Interviewer: The target is a sulfurtransferase from Gammaproteobacteria, with this sequence: MNEQQASTAFDRDGFLNEPADWNETLAASIAQRDGINDLTPAHWKVLLSLREHYQRHHSPPLFRHICYVFEFERHCIEHLFPSQREPWRIAGLPNPGEETKTYM

The starting nanobody, numbered sequentially along its chain, is: QVQLQESGGGLVQSGGSLRLSCAASRNIIVILGMGWYRQAPGNQRELVASIDIGGNTNYVDSVKGRFTISRDIAENTVYLQMNSLNPEDTAVYYCKGHVLYGSSSNDYWGKGTQVTVSS

Backbone model:
């Protein structure tokens, strides 16, 4: 899927409109847009953990807990992603809205 | 290379429960998605339950409400909780995983585990 075809699948903030459409190829495409050219197993463990947490709790997890569970170093998100915003979008989770972005 | 290993099978009375596990052999891999299949003697292997990369689950009608597929991403393990078992559930159960190792993803089969439900 090229970026122009994917634009109708995303809202104006770059979040996937339908979380059920998320797949391996789409995640890689979003990641490349965010400057991540290769999603390693460590990236995928974080992304899959985010989706599982959201599907169960409908809220963001504590990222340091994800790092701990996989025995990654404490600041693993900052080493894998430019910030804490990218893994949420790359995981294809719903746009958190203005109030949630303020706290991010 | 990558090996999937089922466990948790056995003999159980009708109405009982079993929990199957399918674990990957290497800690540097990620299970992106998985299906549980079963094969009774004289039948073709059939999909029973699946969980895709996005966490979406699917079940065949004959097991809906009785079986639950789940995954533990940290342990590279996928489970099938089987409740209210009946003799028609007797089969060899196989896991088939979509697994990322390095930069490549591929499908792998487990060796199977026997589930026998007595009447």
């Amino acid at each position: 899927m090229n970026e122009q075809q994917a634009s109708t699948a995303f809202d104006r903030d770059g979040f996937l409109n339908e979380p059920a459409d998320w797949n391996e190829t789409l995640a890689a495409s979003i990641a490349q847009r965010d400057g991540i050219n290769d999603l390693t197993p460590a990236h995928w463990k974080v992304l899959l953990s985010l989706r599982e947490h959201y599907q169960r709790h409908h809220s963001p997890p504590l990222f340091r807990h994800i790092c701990y569970v996989f025995e990654f170093e404490r600041h693993c998100i900052e080493h894998l992603f430019p910030s804490q915003r990218e893994p949420w979008r790359i995981a294809g989770l719903p746009n958190p809205g203005e109030e949630t972005k303020t706290y991010m | 290379q990558v090996q999937l290993q089922e466990s948790g099978g056995g003999l159980v009375q009708s109405g009982g429960s079993l929990r199957l596990s399918c674990a990957a052999s290497r800690n540097i891999i990620v299970i992106l998605g998985m299906g549980w299949y079963r094969q009774a003697p004289g039948n073709q292997r059939e999909l029973v339950a699946s969980i895709d990369i996005g966490g979406n689950t699917n079940y065949v009608d004959s097991v809906k409400g009785r079986f639950t597929i789940s995954r533990d991403i940290a342990e590279n393990t996928v489970y099938l909780q089987m409740n209210s078992l009946n003799p028609e559930d007797t089969a060899v159960y196989y896991c088939k995983g979509h697994v990322l190792y390095g930069s490549s993803s591929n499908d792998y089969w487990g060796k199977g585990t026997q589930v026998t439900v007595s009447s």

Designer: Every structure and binding effect we discuss is predicted by computation, not measured.

Interviewer: Would ordering the nanobody with V30->T give me a better binder than I have now?

Designer: No, it is predicted to be worse. V30, in CDR1, rests against the target's helical residues P41 and K45, and with threonine there is no reliable pose. The two side chains have nearly the same shape, so the likely problem is a hydroxyl replacing a methyl on a nonpolar surface.

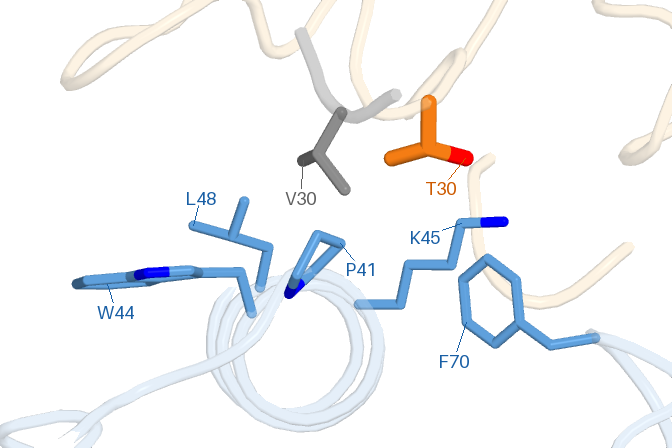
V30->T near target residues P41, W44, K45, L48 and F70, with the old side chain gray, the new one orange and the target blue. These views use one predicted model apiece and draw its polar contacts as dashes; the text counts only contacts that most of the models share.

Interviewer: After M34->A, how well does the nanobody bind?

Designer: Probably better than before, by prediction, so this variant becomes the parent. Neither methionine nor alanine at this CDR1 position touches the target consistently, so contacts don't explain the gain. Position 34 usually faces a nanobody's core, and a smaller residue might let the loop settle differently.

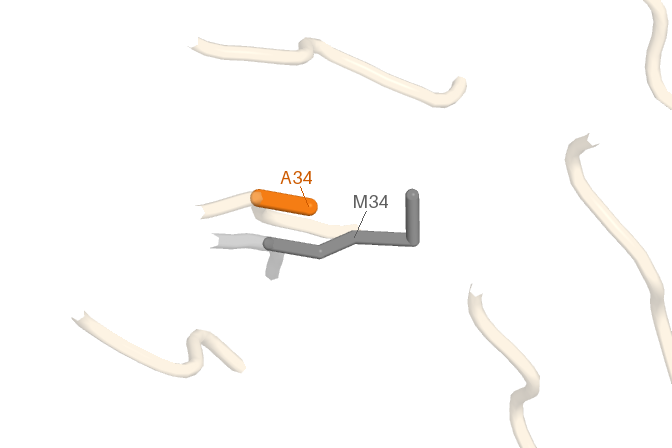
M34->A, with no target residue near enough to draw.

Interviewer: What is your verdict on N27->T with I53->L: a help, a hindrance or neither?

Designer: Neither, in the predictions, and the parent stays. Position 27 in CDR1 only grazes the target's K45 either way. In CDR2, leucine keeps isoleucine's contacts with target residues W22, N23, E24 and W44, and adds L48. The binder also gains a backbone hydrogen bond from I29 to K45 and a contact from L100 to T40, without net benefit. The site around 53 seems to accept either aliphatic shape.

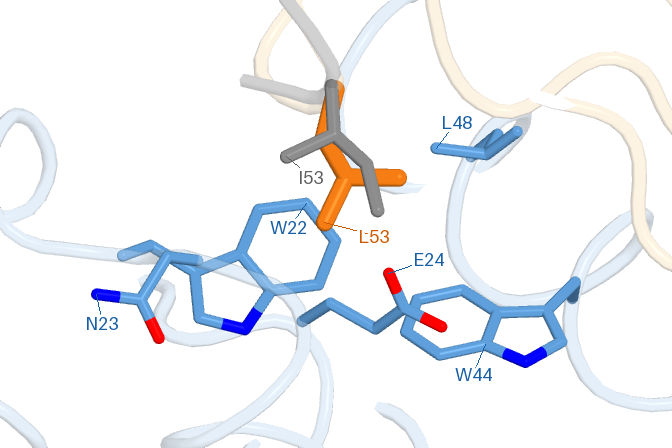
I53->L beside target residues W22, N23, E24, W44 and L48.

Interviewer: True or false: with I53->W and H98->R, the nanobody no longer binds as well as the parent.

Designer: True, it is predicted to bind far less well. In the parent, I53 nestles against the target's W22, N23, E24 and W44, while H98 in CDR3 hydrogen-bonds to E24. The variant has no dependable pose. Tryptophan may be too bulky for that site, but this pair alone cannot tell us which substitution is responsible.

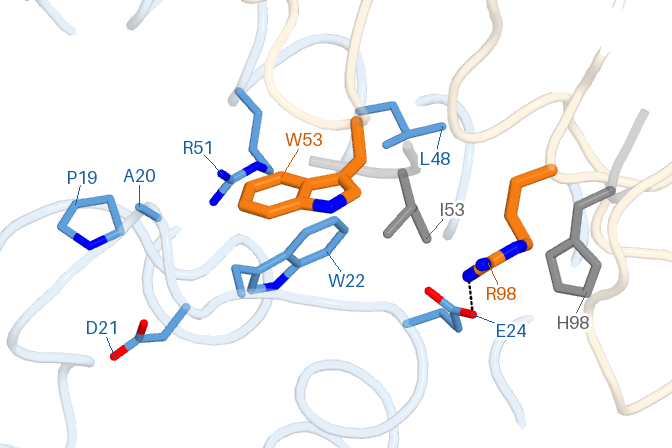
I53->W and H98->R, with target residues including W22, E24, L48 and R51.

Interviewer: Would R26->V with N27->D get me a better binder?

Designer: No, an equivalent one is expected, so we keep the parent. Both positions are in CDR1, and 26 has no lasting target contact before or after. Where N27 brushes the target's K45, D27 makes a backbone hydrogen bond to it. An acid near a lysine looks attractive, but no salt bridge appears.

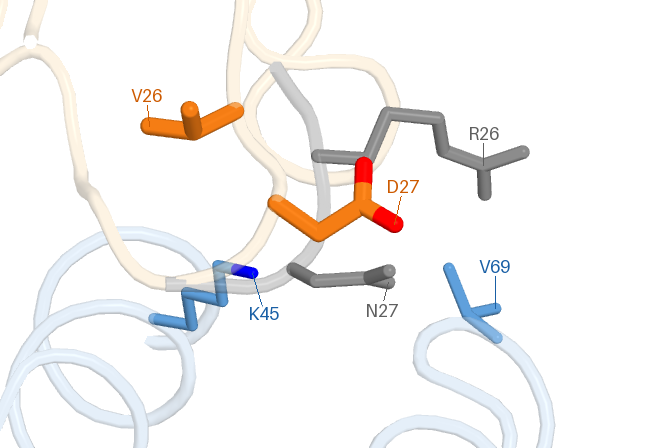
R26->V and N27->D near target residues K45 and V69.

Interviewer: How well does it bind after I53->F and S103->G?

Designer: Less well, according to the model. S103 in CDR3 has no stable target contact in the parent, whereas I53 sits against W22, N23, E24 and W44. The variant yields no convincing pose. Both variants with an aromatic at 53 fare badly, which suggests crowding, though neither isolates it, and glycine could also loosen CDR3.

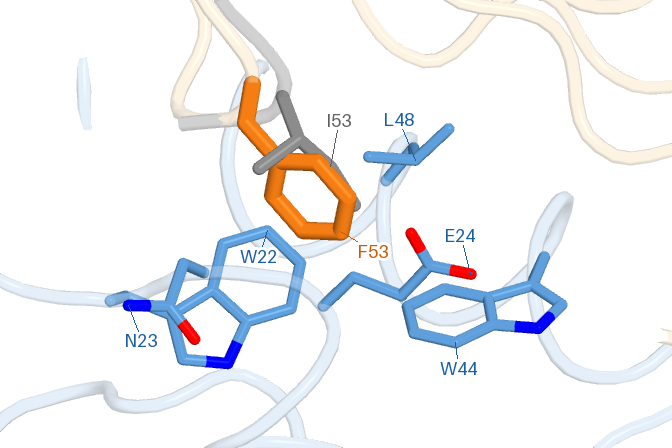
I53->F among target residues W22, N23, E24, W44 and L48.

Interviewer: Do I28->L and I29->D help, hinder or do neither?

Designer: Neither, as computed, and they aren't carried forward. In CDR1, position 28 skims the target's P41 with either side chain. I29 has a marginal contact with K45, which aspartate loses. Both seem too peripheral for these changes to matter.

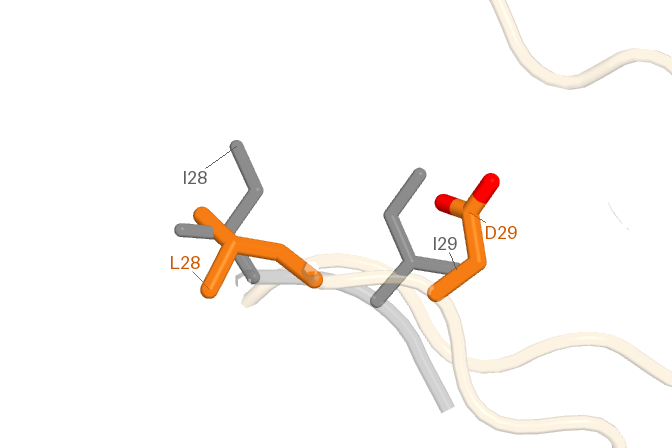
I28->L and I29->D, with no target residue close enough to show.

Interviewer: True or false: L32->M with G54->D leaves it binding less well than the parent.

Designer: True, the prediction is weaker binding. The parent's L32, in CDR1, lies against the target's E24 and W44, and G54 in CDR2 hydrogen-bonds through its backbone to Q55. The variant cannot be placed with confidence. Methionine may fit W44 less snugly, or aspartate may disturb a turn that suits glycine, but the two effects can't be separated.

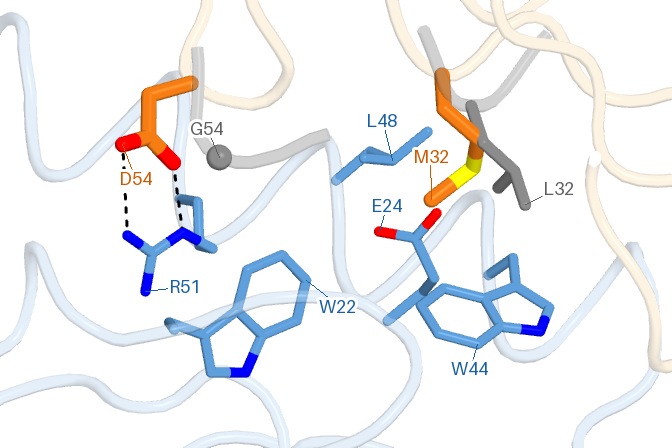
L32->M and G54->D near target residues W22, E24, W44, L48 and R51.

Interviewer: If I order N27->E with V30->S, do I get a better binder?

Designer: No, a worse one is predicted. In the parent, N27 hardly reaches the target's K45, while V30 presses on P41. The variant has no trustworthy pose. I suspect the serine, since threonine alone at 30 is also unfavorable and other changes at 27 are tolerated. Glutamate could still contribute.

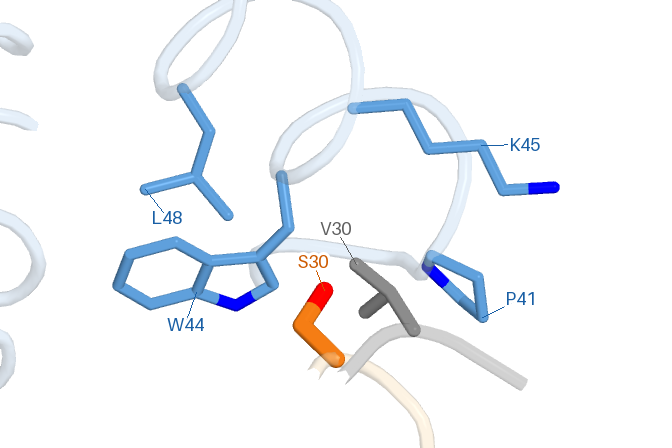
V30->S beside target residues P41, W44, K45 and L48.

Interviewer: After G102->F, how well does it bind?

Designer: Probably less well, the modelling says. G102 in CDR3 makes only glancing contact with the target's P41, and with phenylalanine no clear pose emerges. So slight a contact doesn't explain the loss. The loop may need glycine's backbone freedom, or lack room for a ring.

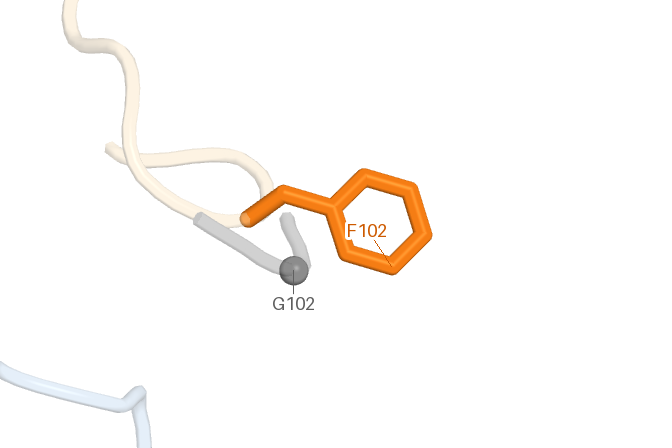
G102->F, with no target residue within drawing range.

Interviewer: And your verdict on I29->R?

Designer: Neither help nor hindrance is predicted, so the parent stands. Arginine gives up isoleucine's faint contact with the target's K45 and finds no regular partner. Since aspartate is tolerated too, this side chain probably faces mostly solvent.

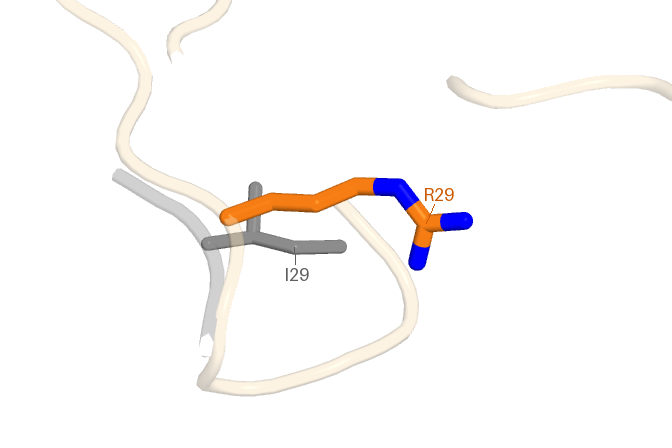
I29->R, with no target residue nearby to draw.

Interviewer: True or false: with H98->R alone, it no longer binds as well as the parent.

Designer: False, it is expected to bind just as well, and we keep histidine. The hydrogen bond to the target's E24 becomes a salt bridge, whose attraction may be offset by the cost of stripping water from the charges. This also points to tryptophan at 53 as the main trouble in the earlier pair.

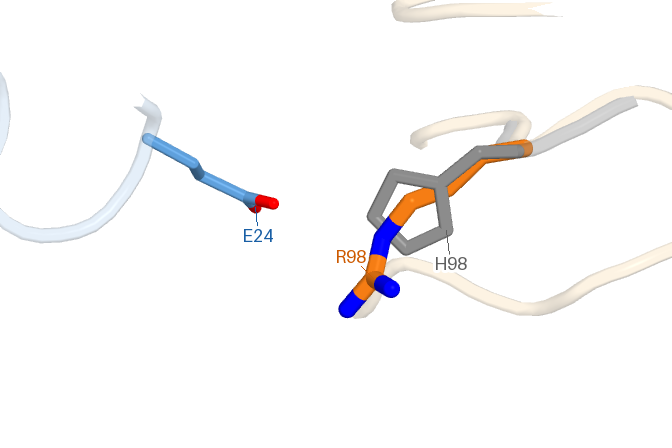
H98->R beside the target's E24.

Interviewer: Would L100->P be a better binder to order?

Designer: No, it is modelled as equivalent, and the parent is unchanged. L100 in CDR3 leans on the target's P41 and W44, while proline keeps only W44. Leucine's reach to P41 therefore seems dispensable.

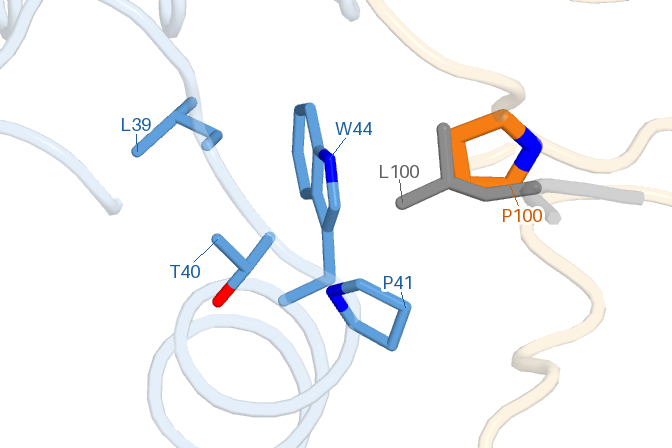
L100->P near target residues L39, T40, P41 and W44.

Interviewer: How well does it bind with I29->V and L100->R?

Designer: Better than before, in the prediction, and this becomes the parent. V29 lightly touches the target's P41 as well as K45. R100 preserves leucine's packing on P41 and W44, and adds salt bridges to E24 and D38 and a hydrogen bond to the backbone of L39. Arginine suits that acidic patch, but valine arrives with it, so neither substitution can take the credit alone.

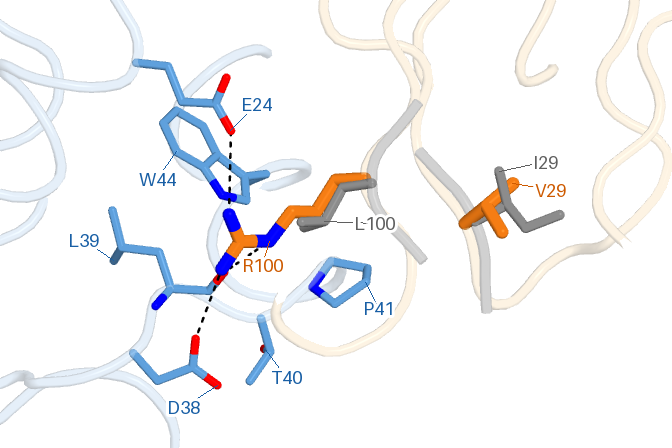
L100->R and I29->V with target residues E24, D38, L39, T40, P41 and W44.

Interviewer: What about I28->D with R100->A: help, hindrance or neither?

Designer: A predicted help, making this the new parent. D28 just skims the target's P41, as isoleucine does. A100 gives up arginine's salt bridges, its hydrogen bond and its P41 contact, retaining only W44. Elsewhere, the binder's S103 now meets D38, while L32 loses E24 and framework residue I73 loses K45.

These contacts don't readily explain the gain. Alanine might let CDR3 settle closer, or D28 might benefit from the positive charge of K45 at a distance. Either way, the salt bridges from position 100 appear unnecessary.

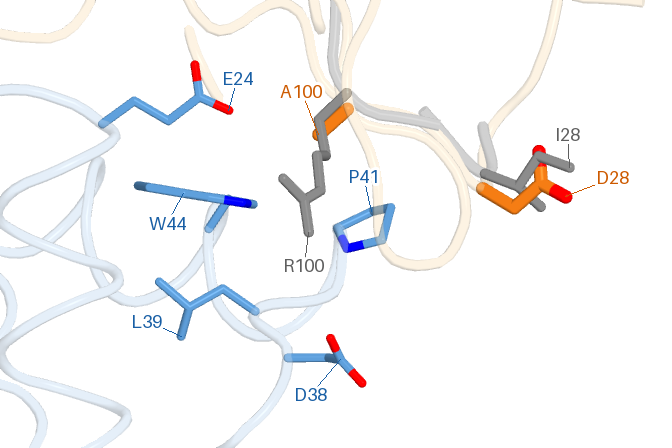
R100->A and I28->D with target residues E24, D38, L39, P41 and W44.

Interviewer: True or false: with L32->P and G102->S, it binds less well than the parent.

Designer: True, and the predicted drop is large. L32 sits on the target's W44, but proline contacts L48 instead. G102 only brushes L39, T40 and P41, whereas serine hydrogen-bonds to D38. The binder also gains a backbone hydrogen bond from S103 to D38 and a contact between A74 and the target's F70. These additions apparently cannot make up for lost W44 packing or altered loop shapes, though either substitution could be responsible.

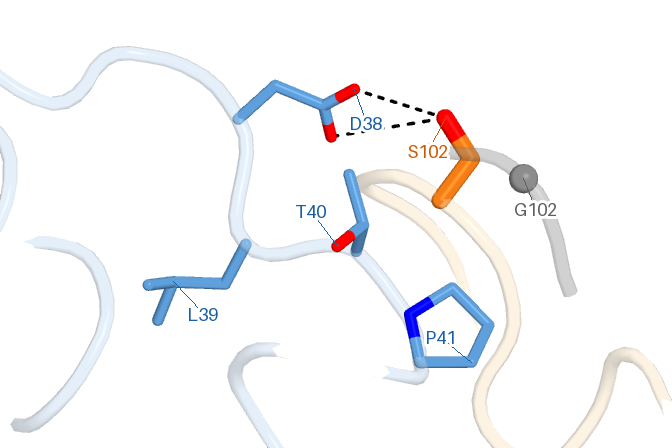
G102->S near target residues D38, L39, T40 and P41.

Interviewer: Which design comes out best overall?

Designer: The one carrying I28->D, I29->V, M34->A and L100->A. It is predicted to bind far better than the start, with moderate confidence in the interface. Its sequence is: QVQLQESGGGLVQSGGSLRLSCAASRNDVVILGAGWYRQAPGNQRELVASIDIGGNTNYVDSVKGRFTISRDIAENTVYLQMNSLNPEDTAVYYCKGHVAYGSSSNDYWGKGTQVTVSS

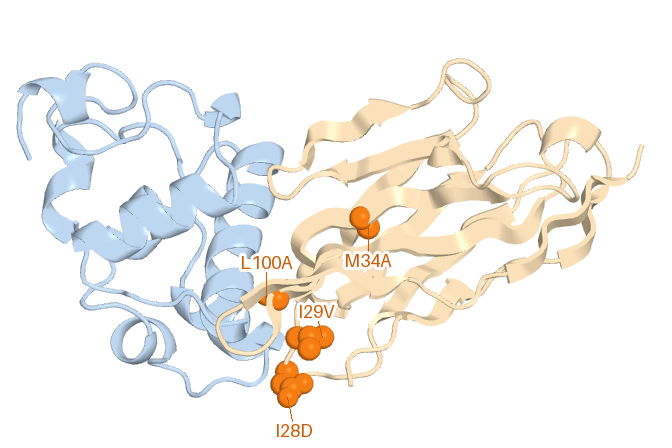
The whole final complex, target pale blue and binder pale orange, with side chains that differ from the start as orange spheres.

Interviewer: So what does this target want from a binder?

Designer: The predictions favor compact nonpolar side chains around the target's W44, which the binder's V30, L32, I53 and A100 all touch. They favor valine at 30, isoleucine or leucine at 53, and keeping leucine at 32, although 32 only changes in pairs. Position 100 tolerates varied side chains, with alanine in the best design, and alanine is favored at 34 too.

Around that center, the binder's H98 and S105 hydrogen-bond to E24, and arginine serves equally at 98. N27 and G54 make backbone hydrogen bonds to K45 and Q55, S103 rests on D38, and I73 covers L48, E52 and F70. Positions 26 to 29 are permissive, even of charge.

The predictions argue against a hydroxyl at 30 and a bulky ring at 102. Less directly, they discourage aromatics at 53, proline at 32 and replacing the glycines at 54 and 102. Extra salt bridges and hydrogen bonds are no reliable route to better predicted binding here.